# A nanobody on a PqqD family protein: reading the interface one substitution at a time

The surface covered here belongs to a PqqD family protein, a family best known for small chaperones that carry the precursor peptide in the biosynthesis of the cofactor PQQ. The binder, a nanobody, sits on a patch built from one loop and the faces of neighboring helices. The loop is polar and partly acidic, while the helices offer a greasy strip edged with positive charge. Structures and changes in binding alike are computed; nothing here was measured in the lab.

Target sequence: MSKVVDITDKLNFEESPKLVIRGELYTVNDSAEAMLKMMAYFDDQPTAKTVVEVYEILFSEEDRNRINALKLNFQDLTTIIKAAMDLVRGADDDEESPS

Starting nanobody: QVQLQQSGGGLVQAGGSLRLSCAASGRTSSINAMGWFRQAPGKEREFVGGINFIFGVTTYADSVRGRFTISRDDAKATVYLQMNSLKPEDTAVYYCATAGGNGVNLKDPSDNIWGQGTQVTVSS

Computed backbone of the complex, before any changes:
């Protein structure tokens, strides 16, 4: 008989982080599955394909359609991706503090 | 549009350490990746390591992994290469590189913007 353990109290169940762009909310996919997919792309130096793939992992198709409708240049898009990565990694608050 | 100025380098005994610097100037907001290559006499230029600013990812060639560390000055478009446990085989001209304006892929060197190069010599 396999052992059964309830670990519900040990899990956080936090909601996914969001970005605000011009007052609209965009949800960032910070799931474990998303993290594992992105980590596979980071074994080597990123390419342009890596940027596209990570963008498609970080945001739902609906949110990407809304972002694309803003008609941003490439630099603005990479700024959005960078902000989303910072939220997924959870490191931005520590990096902003002087050490 | 983007220029790279290198500093550091020189002669060091095996087992020693050196730190190289690369400062970018010009349209630095378009820089998505910076890194280091090296070229020993009679050999092709080879990738040493790089940092991607979009993802915050640093990667290294197998030959230097664990001995070399790339870091970045948060306030400036400047990257550093800390080289520890140096071997005579590390002797080369070291080049800083960026992947051209809005470029991402350092390992496709055809569009890279290069620093002037600096000699590193490791004596036995």
């Amino acid at each position: 008989m396999s052992k059964v353990v309830d670990i519900t109290d040990k899990l956080n169940f936090e909601e996914s982080p969001k970005l605000v762009i011009r007052g609209e909310l965009y949800t960032v996919n910070d799931s474990a599955e998303a993290m594992l997919k992105m980590m596979a792309y980071f074994d080597d130096q990123p390419t342009a394909k890596t940027v596209v793939e990570v963008y498609e992992i970080l945001f739902s198709e609906e949110d990407r359609n809304r972002i694309n409708a803003l008609k941003l240049n490439f630099q603005d898009l990479t700024t959005i991706i960078k902000a989303a990565m910072d939220l997924v990694r959870g490191a931005d608050d520590d990096e902003e503090s002087p050490s | 549009q983007v220029q790279l100025q290198q500093s550091g380098g020189g002669l060091v005994q095996a087992g020693g350490s050196l730190r190289l610097s690369c400062a970018a100037s010009g349209r630095t907001s378009s820089i998505n990746a910076m890194g280091w290559f090296r070229q020993a006499p009679g050999k092709e230029r080879e990738f040493v390591g790089g940092i991607n600013f979009i993802f915050g990812v640093t990667t290294y060639a197998d030959s230097v992994r664990g001995r070399f560390t790339i870091s970045r000055d948060d306030a400036k478009a400047t990257v550093y290469l800390q080289m520890n446990s140096l071997k005579p085989e590390d002797t080369a001209v070291y080049y800083c590189a960026t992947a051209g304006g809005n470029g991402v892929n350092l390992k496709d060197p055809s569009d890279n913007i290069w620093g002037q190069g600096t000699q590193v010599t490791v004596s036995s």

Both chains are numbered sequentially, so the nanobody numbers do not follow an antibody scheme.

On the target, the loop runs from Phe42 to Thr47. The helices contribute Ala48, Thr50, Val51 and Val54 on one side, and Phe74, Gln75, Thr78, Ile81, Lys82, Met85 and Arg89 on the other. In the starting model, the binder's CDR2 supplies Phe55, which lies against Phe42, Pro46, Thr50, Val51, Val54, Ile81 and Met85, with Ile54 beside it on Thr78 and Ile81. CDR3 lays Val104 over Pro46, Thr47, Val51 and Phe74. Around the target's Gln45 gather the binder's Phe47, Gly50, Thr59 and Lys107. This starting design is the first reference.

## 1. N32Y

Asn32 is in CDR1, where it comes only loosely near the target's Phe74 and Thr78. The substitution puts a large aromatic ring in place of a small polar side chain.

N32Y is predicted to be a large loss for binding, and the reference stays as it is. The model cannot place Tyr32 with confidence, so there are no new contacts to read. The ring may simply be too bulky for this spot.

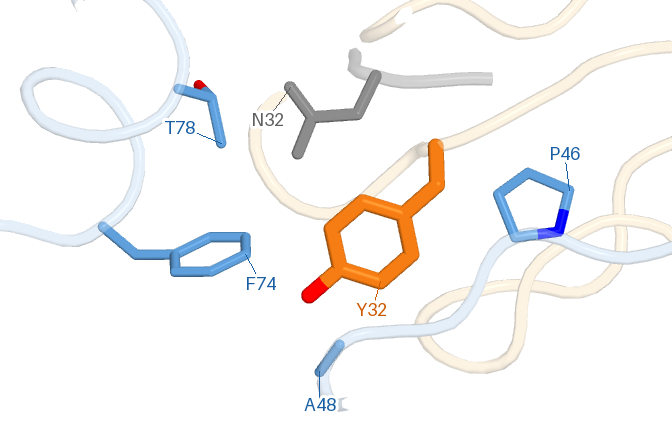
Close-up of N32Y, with the old side chain in gray, the new one in orange and the target's Pro46, Ala48, Phe74 and Thr78 in blue. Each close-up shows one of several predicted models, with close polar atoms joined by dashes; a bond that most other predictions lack is treated as absent in the text.

## 2. G103Q

Gly103 lies in CDR3 and makes no lasting contact with the target. Glutamine gives this bare position a long polar side chain.

One would expect the G103Q variant, compared with the reference, to bind the target more tightly. It becomes the new reference. Gln103 itself does not touch the target either; the changes are in its neighbors. The binder's Asn105 leaves Thr47, packs against Gln45 and hydrogen-bonds through its side chain to the backbone of Pro46. Thr59 now packs on Gln45 instead of hydrogen-bonding to it, and the backbone hydrogen bond from Gly50 to Gln45 is gone. Glycine is flexible, so a side chain here may steady the loop, though the contacts alone do not prove it.

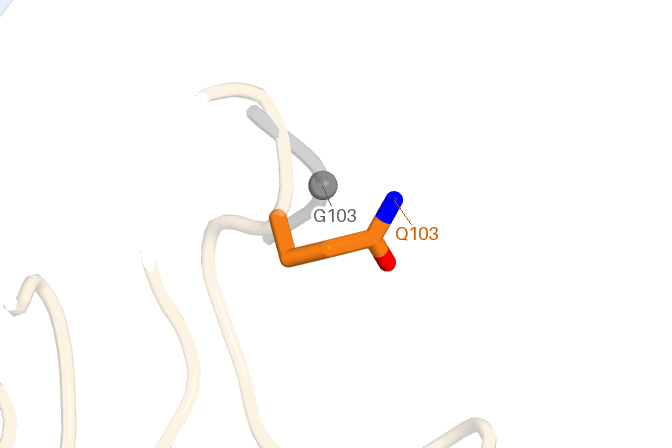
Close-up of G103Q, where no target residue is close enough to be drawn.

## 3. G100R

Gly100, also in CDR3, has no steady partner on the target. Arginine brings length and a positive charge.

The binder with G100R is predicted to roughly match the reference, and the substitution is not carried forward. Arg100 finds no steady partner on the target, which fits the flat result: its charge seems to have nothing to work on.

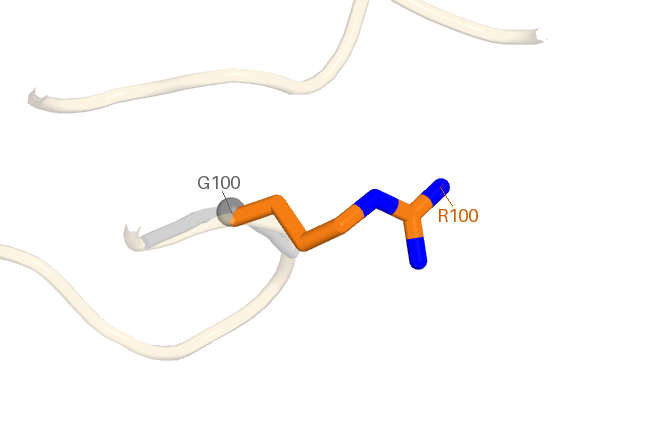
Close-up of G100R, where no target residue is close enough to be drawn.

## 4. L106Q

Leu106, near the end of CDR3, contacts the target through its backbone, which hydrogen-bonds to Gln45. The substitution swaps a greasy side chain for a polar one of similar length.

L106Q is, by prediction, a loss for binding, and the reference is kept. The backbone hydrogen bond disappears, Gln106 has only a marginal contact with Gln45, and the binder's Thr59 no longer packs on Gln45. The weakened hold on Gln45 probably accounts for at least part of the loss.

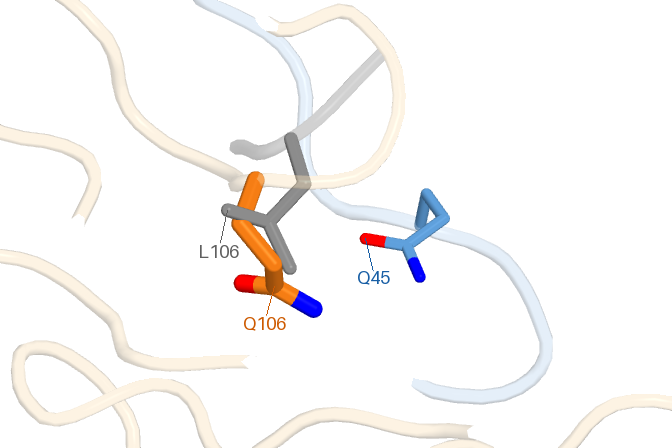
Close-up of L106Q beside the target's Gln45.

## 5. F55P

Phe55 in CDR2 reaches across the target's greasy strip, touching Phe42, Pro46, Thr50, Val51, Val54, Ile81 and Met85. Proline is much smaller and has no aromatic ring.

One would expect the F55P variant, compared with the reference, to bind the target much more weakly; it is set aside. Pro55 keeps only Phe42 and Pro46. CDR1 picks up hydrogen bonds to the target's Lys82, from the backbones of Ser29 and Ile31 and from Asn32. Meanwhile Phe47 loses Gln45, Thr59 loses Asp44, and Leu106 loses its backbone bond to Gln45. The likely reason is size: proline leaves most of the hydrophobic surface uncovered, and new polar contacts do not make up for it.

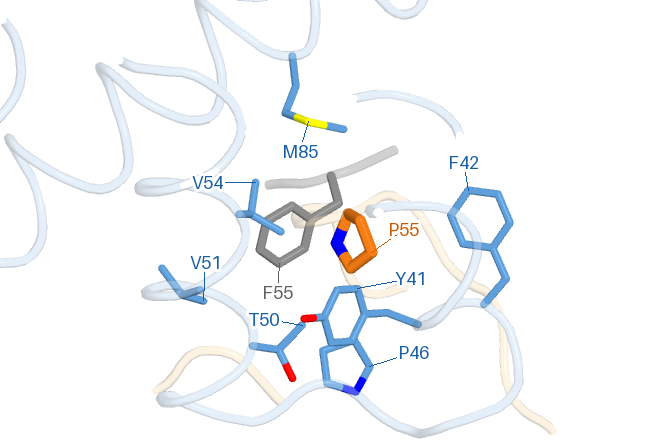
Close-up of F55P with the target's Tyr41, Phe42, Pro46, Thr50, Val51, Val54 and Met85.

## 6. T59S

Thr59, in CDR2, packs on the target's Asp44 and Gln45. Serine keeps the hydroxyl and removes only a methyl group.

The binder with T59S is predicted to underperform the reference, which therefore stands. Ser59 is left with only faint contact to Asp44 and Gln45. The missing methyl is the obvious candidate, since it takes away surface that could pack.

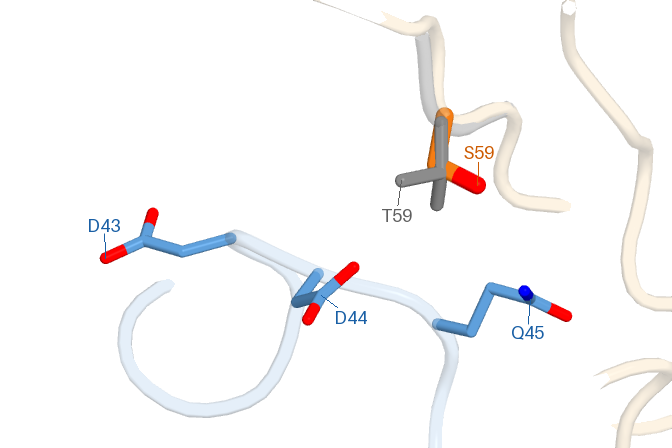
Close-up of T59S with the target's Asp43, Asp44 and Gln45.

## 7. K107L

Lys107 in CDR3 forms a salt bridge with the target's Asp44 in the reference and packs along Gln45. Leucine is hydrophobic and carries no charge.

K107L is modelled as a loss for binding and is not kept. Leu107 still packs on Gln45, but the salt bridge is gone. An acidic residue left without its partner is a reasonable explanation.

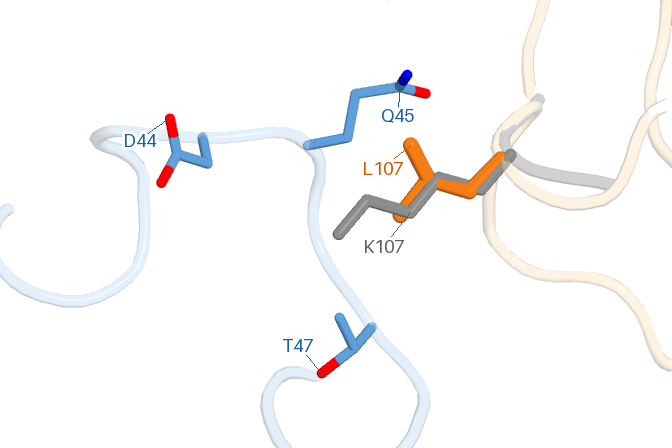
Close-up of K107L with the target's Asp44, Gln45 and Thr47.

## 8. G101P

Gly101 in CDR3 just grazes the target's Phe74 and Gln75. Proline replaces the most flexible residue with the most rigid one.

One would expect the G101P variant, compared with the reference, to bind the target more tightly, so it becomes the new reference, now carrying G103Q and G101P. Pro101 has no steady contact with the target. The gain is therefore not explained by direct contact; a stiffer loop is one possibility.

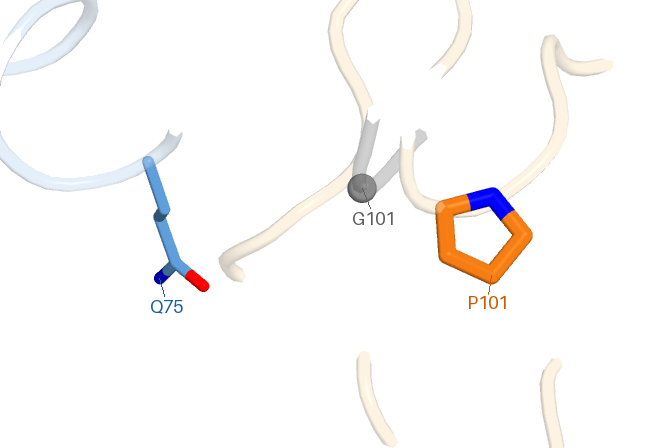
Close-up of G101P with the target's Gln75.

## 9. N32S/N52L/N105Y

Three asparagines change together. Asn32 (CDR1) lies loosely near Phe74 and Thr78; Asn52 (CDR2) packs on Pro46; Asn105 (CDR3) packs on Gln45 and hydrogen-bonds to the backbone of Pro46. They become a smaller polar residue, a greasy one and an aromatic one.

The binder with N32S/N52L/N105Y is predicted to fall far short of the reference, which is unchanged. None of the three new side chains can be placed with confidence. With all three changed at once, the loss cannot be assigned to any one of them.

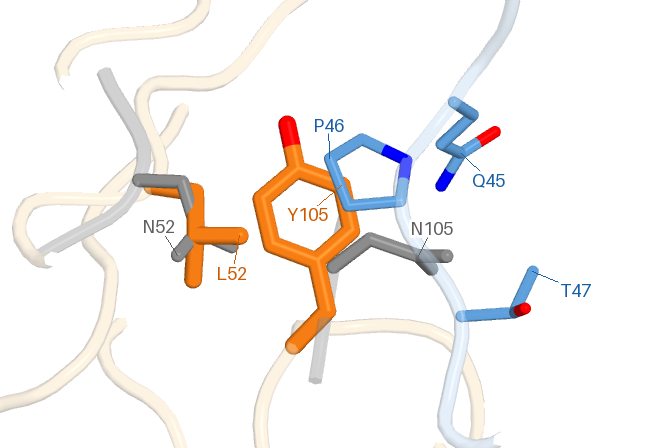
Close-up of N52L and N105Y with the target's Gln45, Pro46 and Thr47.

## 10. K107H

This substitution returns to Lys107, with its salt bridge to Asp44 and its packing on Gln45. Histidine is shorter and mostly uncharged at neutral pH.

K107H is predicted to be a loss for binding, and lysine stays. The salt bridge is absent, and His107 has only slight contact with Gln45. As with leucine, the missing positive charge opposite Asp44 is the likely cause.

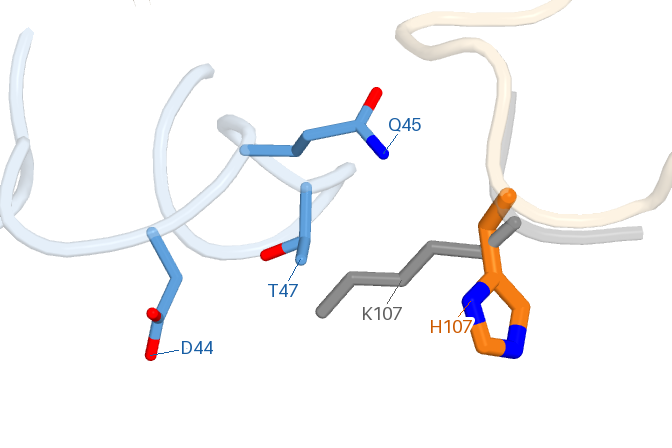
Close-up of K107H with the target's Asp44, Gln45 and Thr47.

## 11. A99V

Ala99, at the start of CDR3, has no steady contact with the target. Valine is a modest increase in greasy bulk.

One would expect the A99V variant to bind the target about as tightly as the reference, and it is not carried forward. Val99 does not touch the target, but the contacts around it shift. Gly50 (through its backbone) and Thr59 gain hydrogen bonds to Gln45, and Asn102 packs on Phe74. In exchange, Thr59 stops packing on Gln45, and Asn105 loses both Gln45 and its bond to the backbone of Pro46. The gains and losses may roughly cancel.

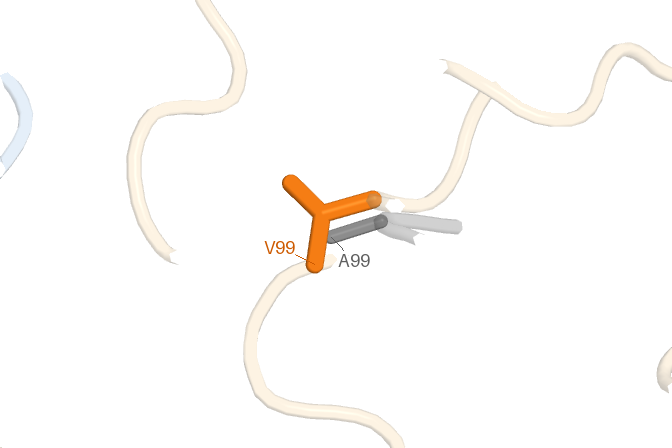
Close-up of A99V, where no target residue is close enough to be drawn.

## 12. S30Q/V57T/V104Y

Ser30 (CDR1) is only marginally near Gln75. Val57 (CDR2) packs on Phe42, and Val104 (CDR3) covers Pro46, Thr47, Val51 and Phe74. All three change at once, to longer or more polar side chains.

The binder with S30Q/V57T/V104Y is predicted to underperform the reference, which is retained. Yet the new side chains touch more: Gln30 packs on and hydrogen-bonds to Gln75, Thr57 keeps Phe42, and Tyr104 adds Ala48 and Thr78, with a hydrogen bond to the latter. Ile31 (through its backbone) and Asn32 also bond to Lys82. Against this, Ile54 and Phe55 both lose Ile81, though Ile54 gains Pro46, and Thr59 loses Asp44. Weaker packing on the greasy strip may matter, but the three effects cannot be separated.

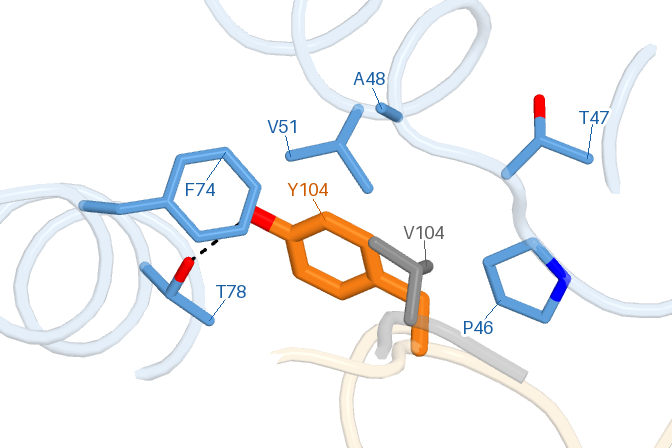
Close-up of V104Y with the target's Pro46, Thr47, Ala48, Val51, Phe74 and Thr78.

## 13. L106V

Leu106 still offers its backbone hydrogen bond to Gln45. Valine is a slightly smaller hydrophobic residue.

L106V is, by prediction, a loss for binding, and leucine remains in the reference. The backbone bond survives, but neighboring Lys107 loses its salt bridge with Asp44. That loss is a plausible cause, in line with the lysine variants.

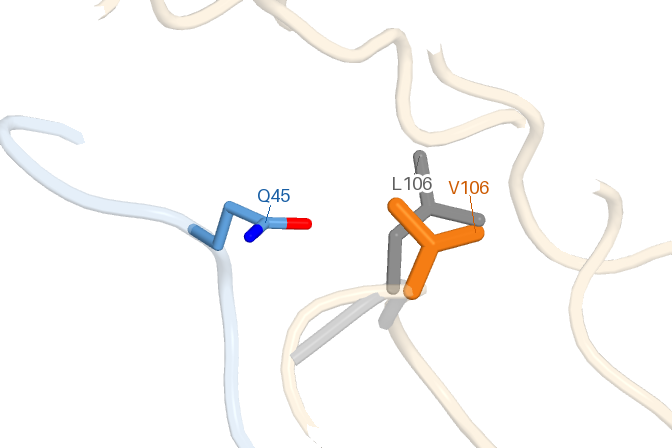
Close-up of L106V with the target's Gln45.

## 14. L106Y

At the same position, tyrosine replaces leucine with a larger aromatic side chain that can also hydrogen-bond. The old residue's contact is the backbone bond to Gln45.

One would expect the L106Y variant, compared with the reference, to bind the target much more weakly, and it is dropped. Tyr106 does pack on and hydrogen-bond to Gln45, while Ser30 gains Gln75 and Val104 gains Ala48. But Phe47 loses Gln45, Thr59 loses Asp44, Lys107 loses its salt bridge, and the binder's Arg72 ends up near the like-charged Lys82. The extra bulk probably disturbs its surroundings more than its own contacts repay.

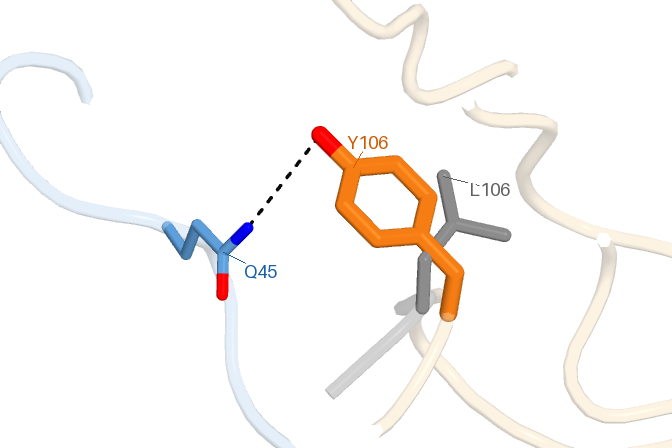
Close-up of L106Y with the target's Gln45.

## 15. F55D

Phe55 still covers the greasy strip from Phe42 to Met85. Aspartate is small and negatively charged.

The binder with F55D is predicted to underperform the reference by a wide margin, and phenylalanine stays. Asp55 has no confidently modelled position. A charge facing hydrophobic side chains is a poor match, which likely explains the result.

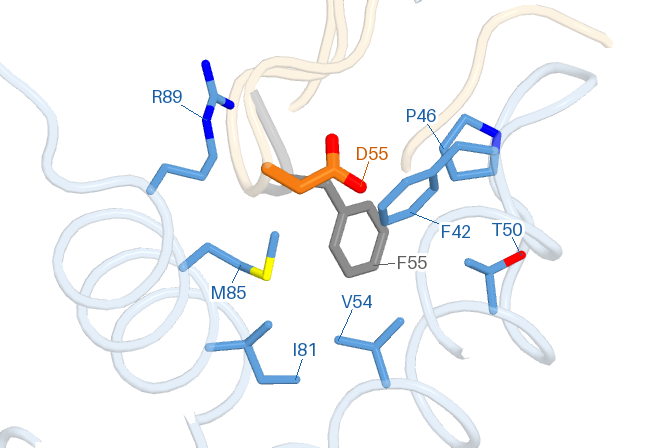
Close-up of F55D, laid onto the earlier design's pose, with the target's Phe42, Pro46, Thr50, Val54, Ile81, Met85 and Arg89.

## 16. F55E

Glutamate takes the place of the same phenylalanine, with the same seven target residues at stake. It is longer than aspartate but carries the same charge.

F55E is predicted to be a large loss for binding, and it is rejected. Glu55 cannot be placed reliably either. The added length does not appear to rescue an acid on this greasy surface.

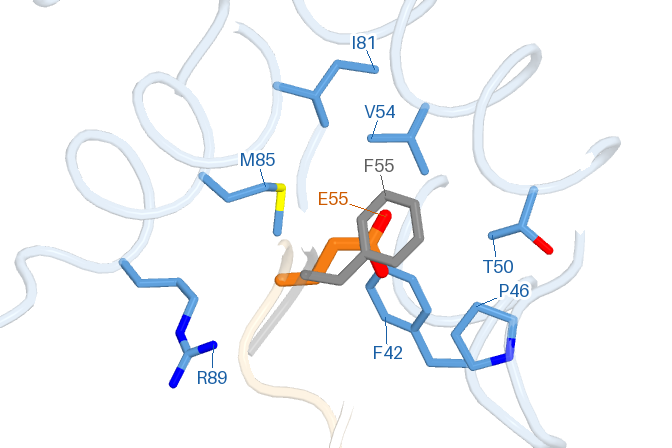
Close-up of F55E, laid onto the earlier design's pose, with the target's Phe42, Pro46, Thr50, Val54, Ile81, Met85 and Arg89.

## 17. N105H

Asn105 packs on Gln45, and its side chain hydrogen-bonds to the backbone of Pro46. Histidine is a bulkier ring.

One would expect the N105H variant, compared with the reference, to bind the target far more weakly; asparagine is kept. His105 packs on Gln45, Pro46 and Thr47, and Val104 gains Ala48, but the bond to Pro46 is lost. So are the backbone bond from Gly56 to Arg89 and both of Lys107's contacts, with Asp44 and Gln45. The larger ring may displace its neighbors.

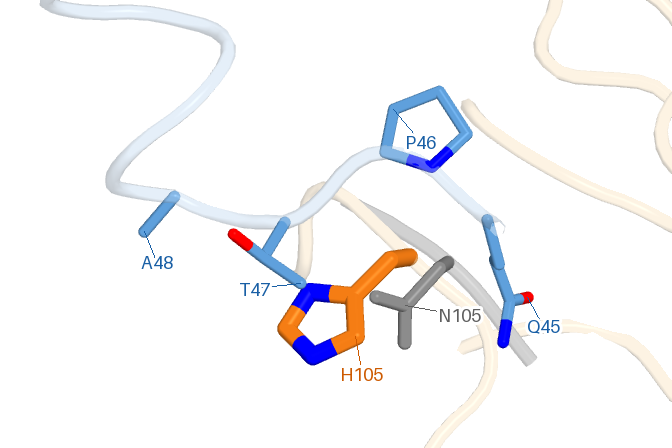
Close-up of N105H with the target's Gln45, Pro46, Thr47 and Ala48.

## 18. G56D/A99V/L106V

Gly56 (CDR2) hydrogen-bonds through its backbone to the target's Arg89. Ala99 has no steady contact, and Leu106 has its backbone bond to Gln45. Here aspartate enters at position 56 together with the two valines already seen singly.

The binder with G56D/A99V/L106V is predicted to outbind the reference, and all three substitutions are carried forward. Asp56 forms a salt bridge with Arg89, and Val106 now packs on Gln45. Ser30 packs on Gln75, while Gly50's backbone and Thr59 hydrogen-bond to Gln45; Thr59 and Asn105 give up their packing there, and Asn105 its bond to Pro46. Alone, A99V was neutral and L106V unfavorable, so the new charge pair is the likeliest source of the gain. G56D was not tested by itself, however, and the three may work together.

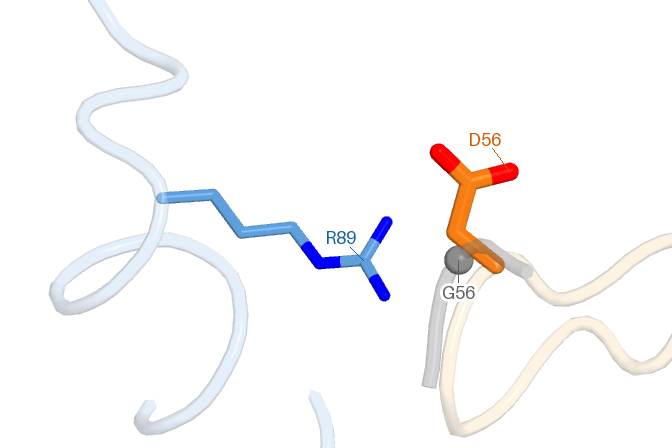
Close-up of G56D with the target's Arg89.

## 19. F55N

In the new reference, Phe55 keeps its seven contacts and adds a backbone hydrogen bond to Arg89. Asparagine is polar and uncharged, and much smaller.

The F55N substitution is predicted to be a large loss for binding, so the reference stands. Asn55 has no reliable placement. Because it is neutral, charge alone cannot explain the losses at this position; the lack of greasy bulk probably matters too.

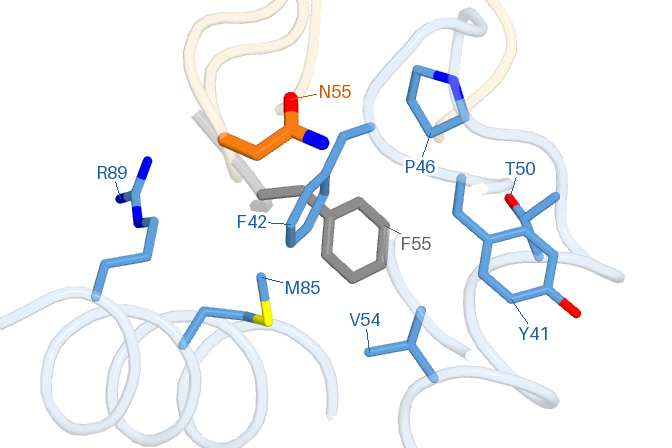
Close-up of F55N with the target's Tyr41, Phe42, Pro46, Thr50, Val54, Met85 and Arg89.

## The best design and what this target wants

The best design is the variant from section 18. It carries G56D, A99V, G101P, G103Q and L106V, and is predicted to bind far better than the starting nanobody.

Final nanobody: QVQLQQSGGGLVQAGGSLRLSCAASGRTSSINAMGWFRQAPGKEREFVGGINFIFDVTTYADSVRGRFTISRDDAKATVYLQMNSLKPEDTAVYYCATVGPNQVNVKDPSDNIWGQGTQVTVSS

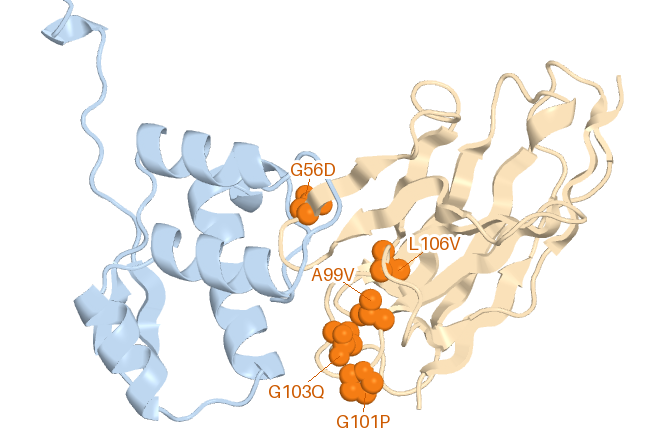
The whole final complex, with the target in pale blue, the binder in pale orange and the side chains that differ from the start as orange spheres.

The predictions favor a large aromatic side chain at position 55, set against the strip from Phe42 to Met85. Proline, aspartate, glutamate and asparagine all cost heavily there, so small, polar or acidic residues are best avoided.

Around that anchor, the target seems to reward matched charge. Position 107 favors lysine opposite Asp44, since both leucine and histidine lose ground. Position 56 appears to suit an acid facing Arg89, although that rests on a combined variant. Position 59 favors threonine over serine, which packs less well on Asp44 and Gln45.

The CDR3 residues near Gln45 call for restraint. Histidine at 105 and tyrosine at 106 are both strongly unfavorable, despite making contacts of their own. At 106, glutamine also loses, and valine loses alone but is tolerated in the winning combination. In CDR1, tyrosine at 32 is a poor choice.

Not every useful position touches the target. Replacing glycine at 101 with proline and at 103 with glutamine is predicted to help without direct contact, perhaps by steadying the loop, whereas arginine at 100 changes little. Nor do added contacts guarantee a gain, as S30Q/V57T/V104Y shows. The predictions favor keeping the greasy anchor and the charge pairs intact before reaching for anything new.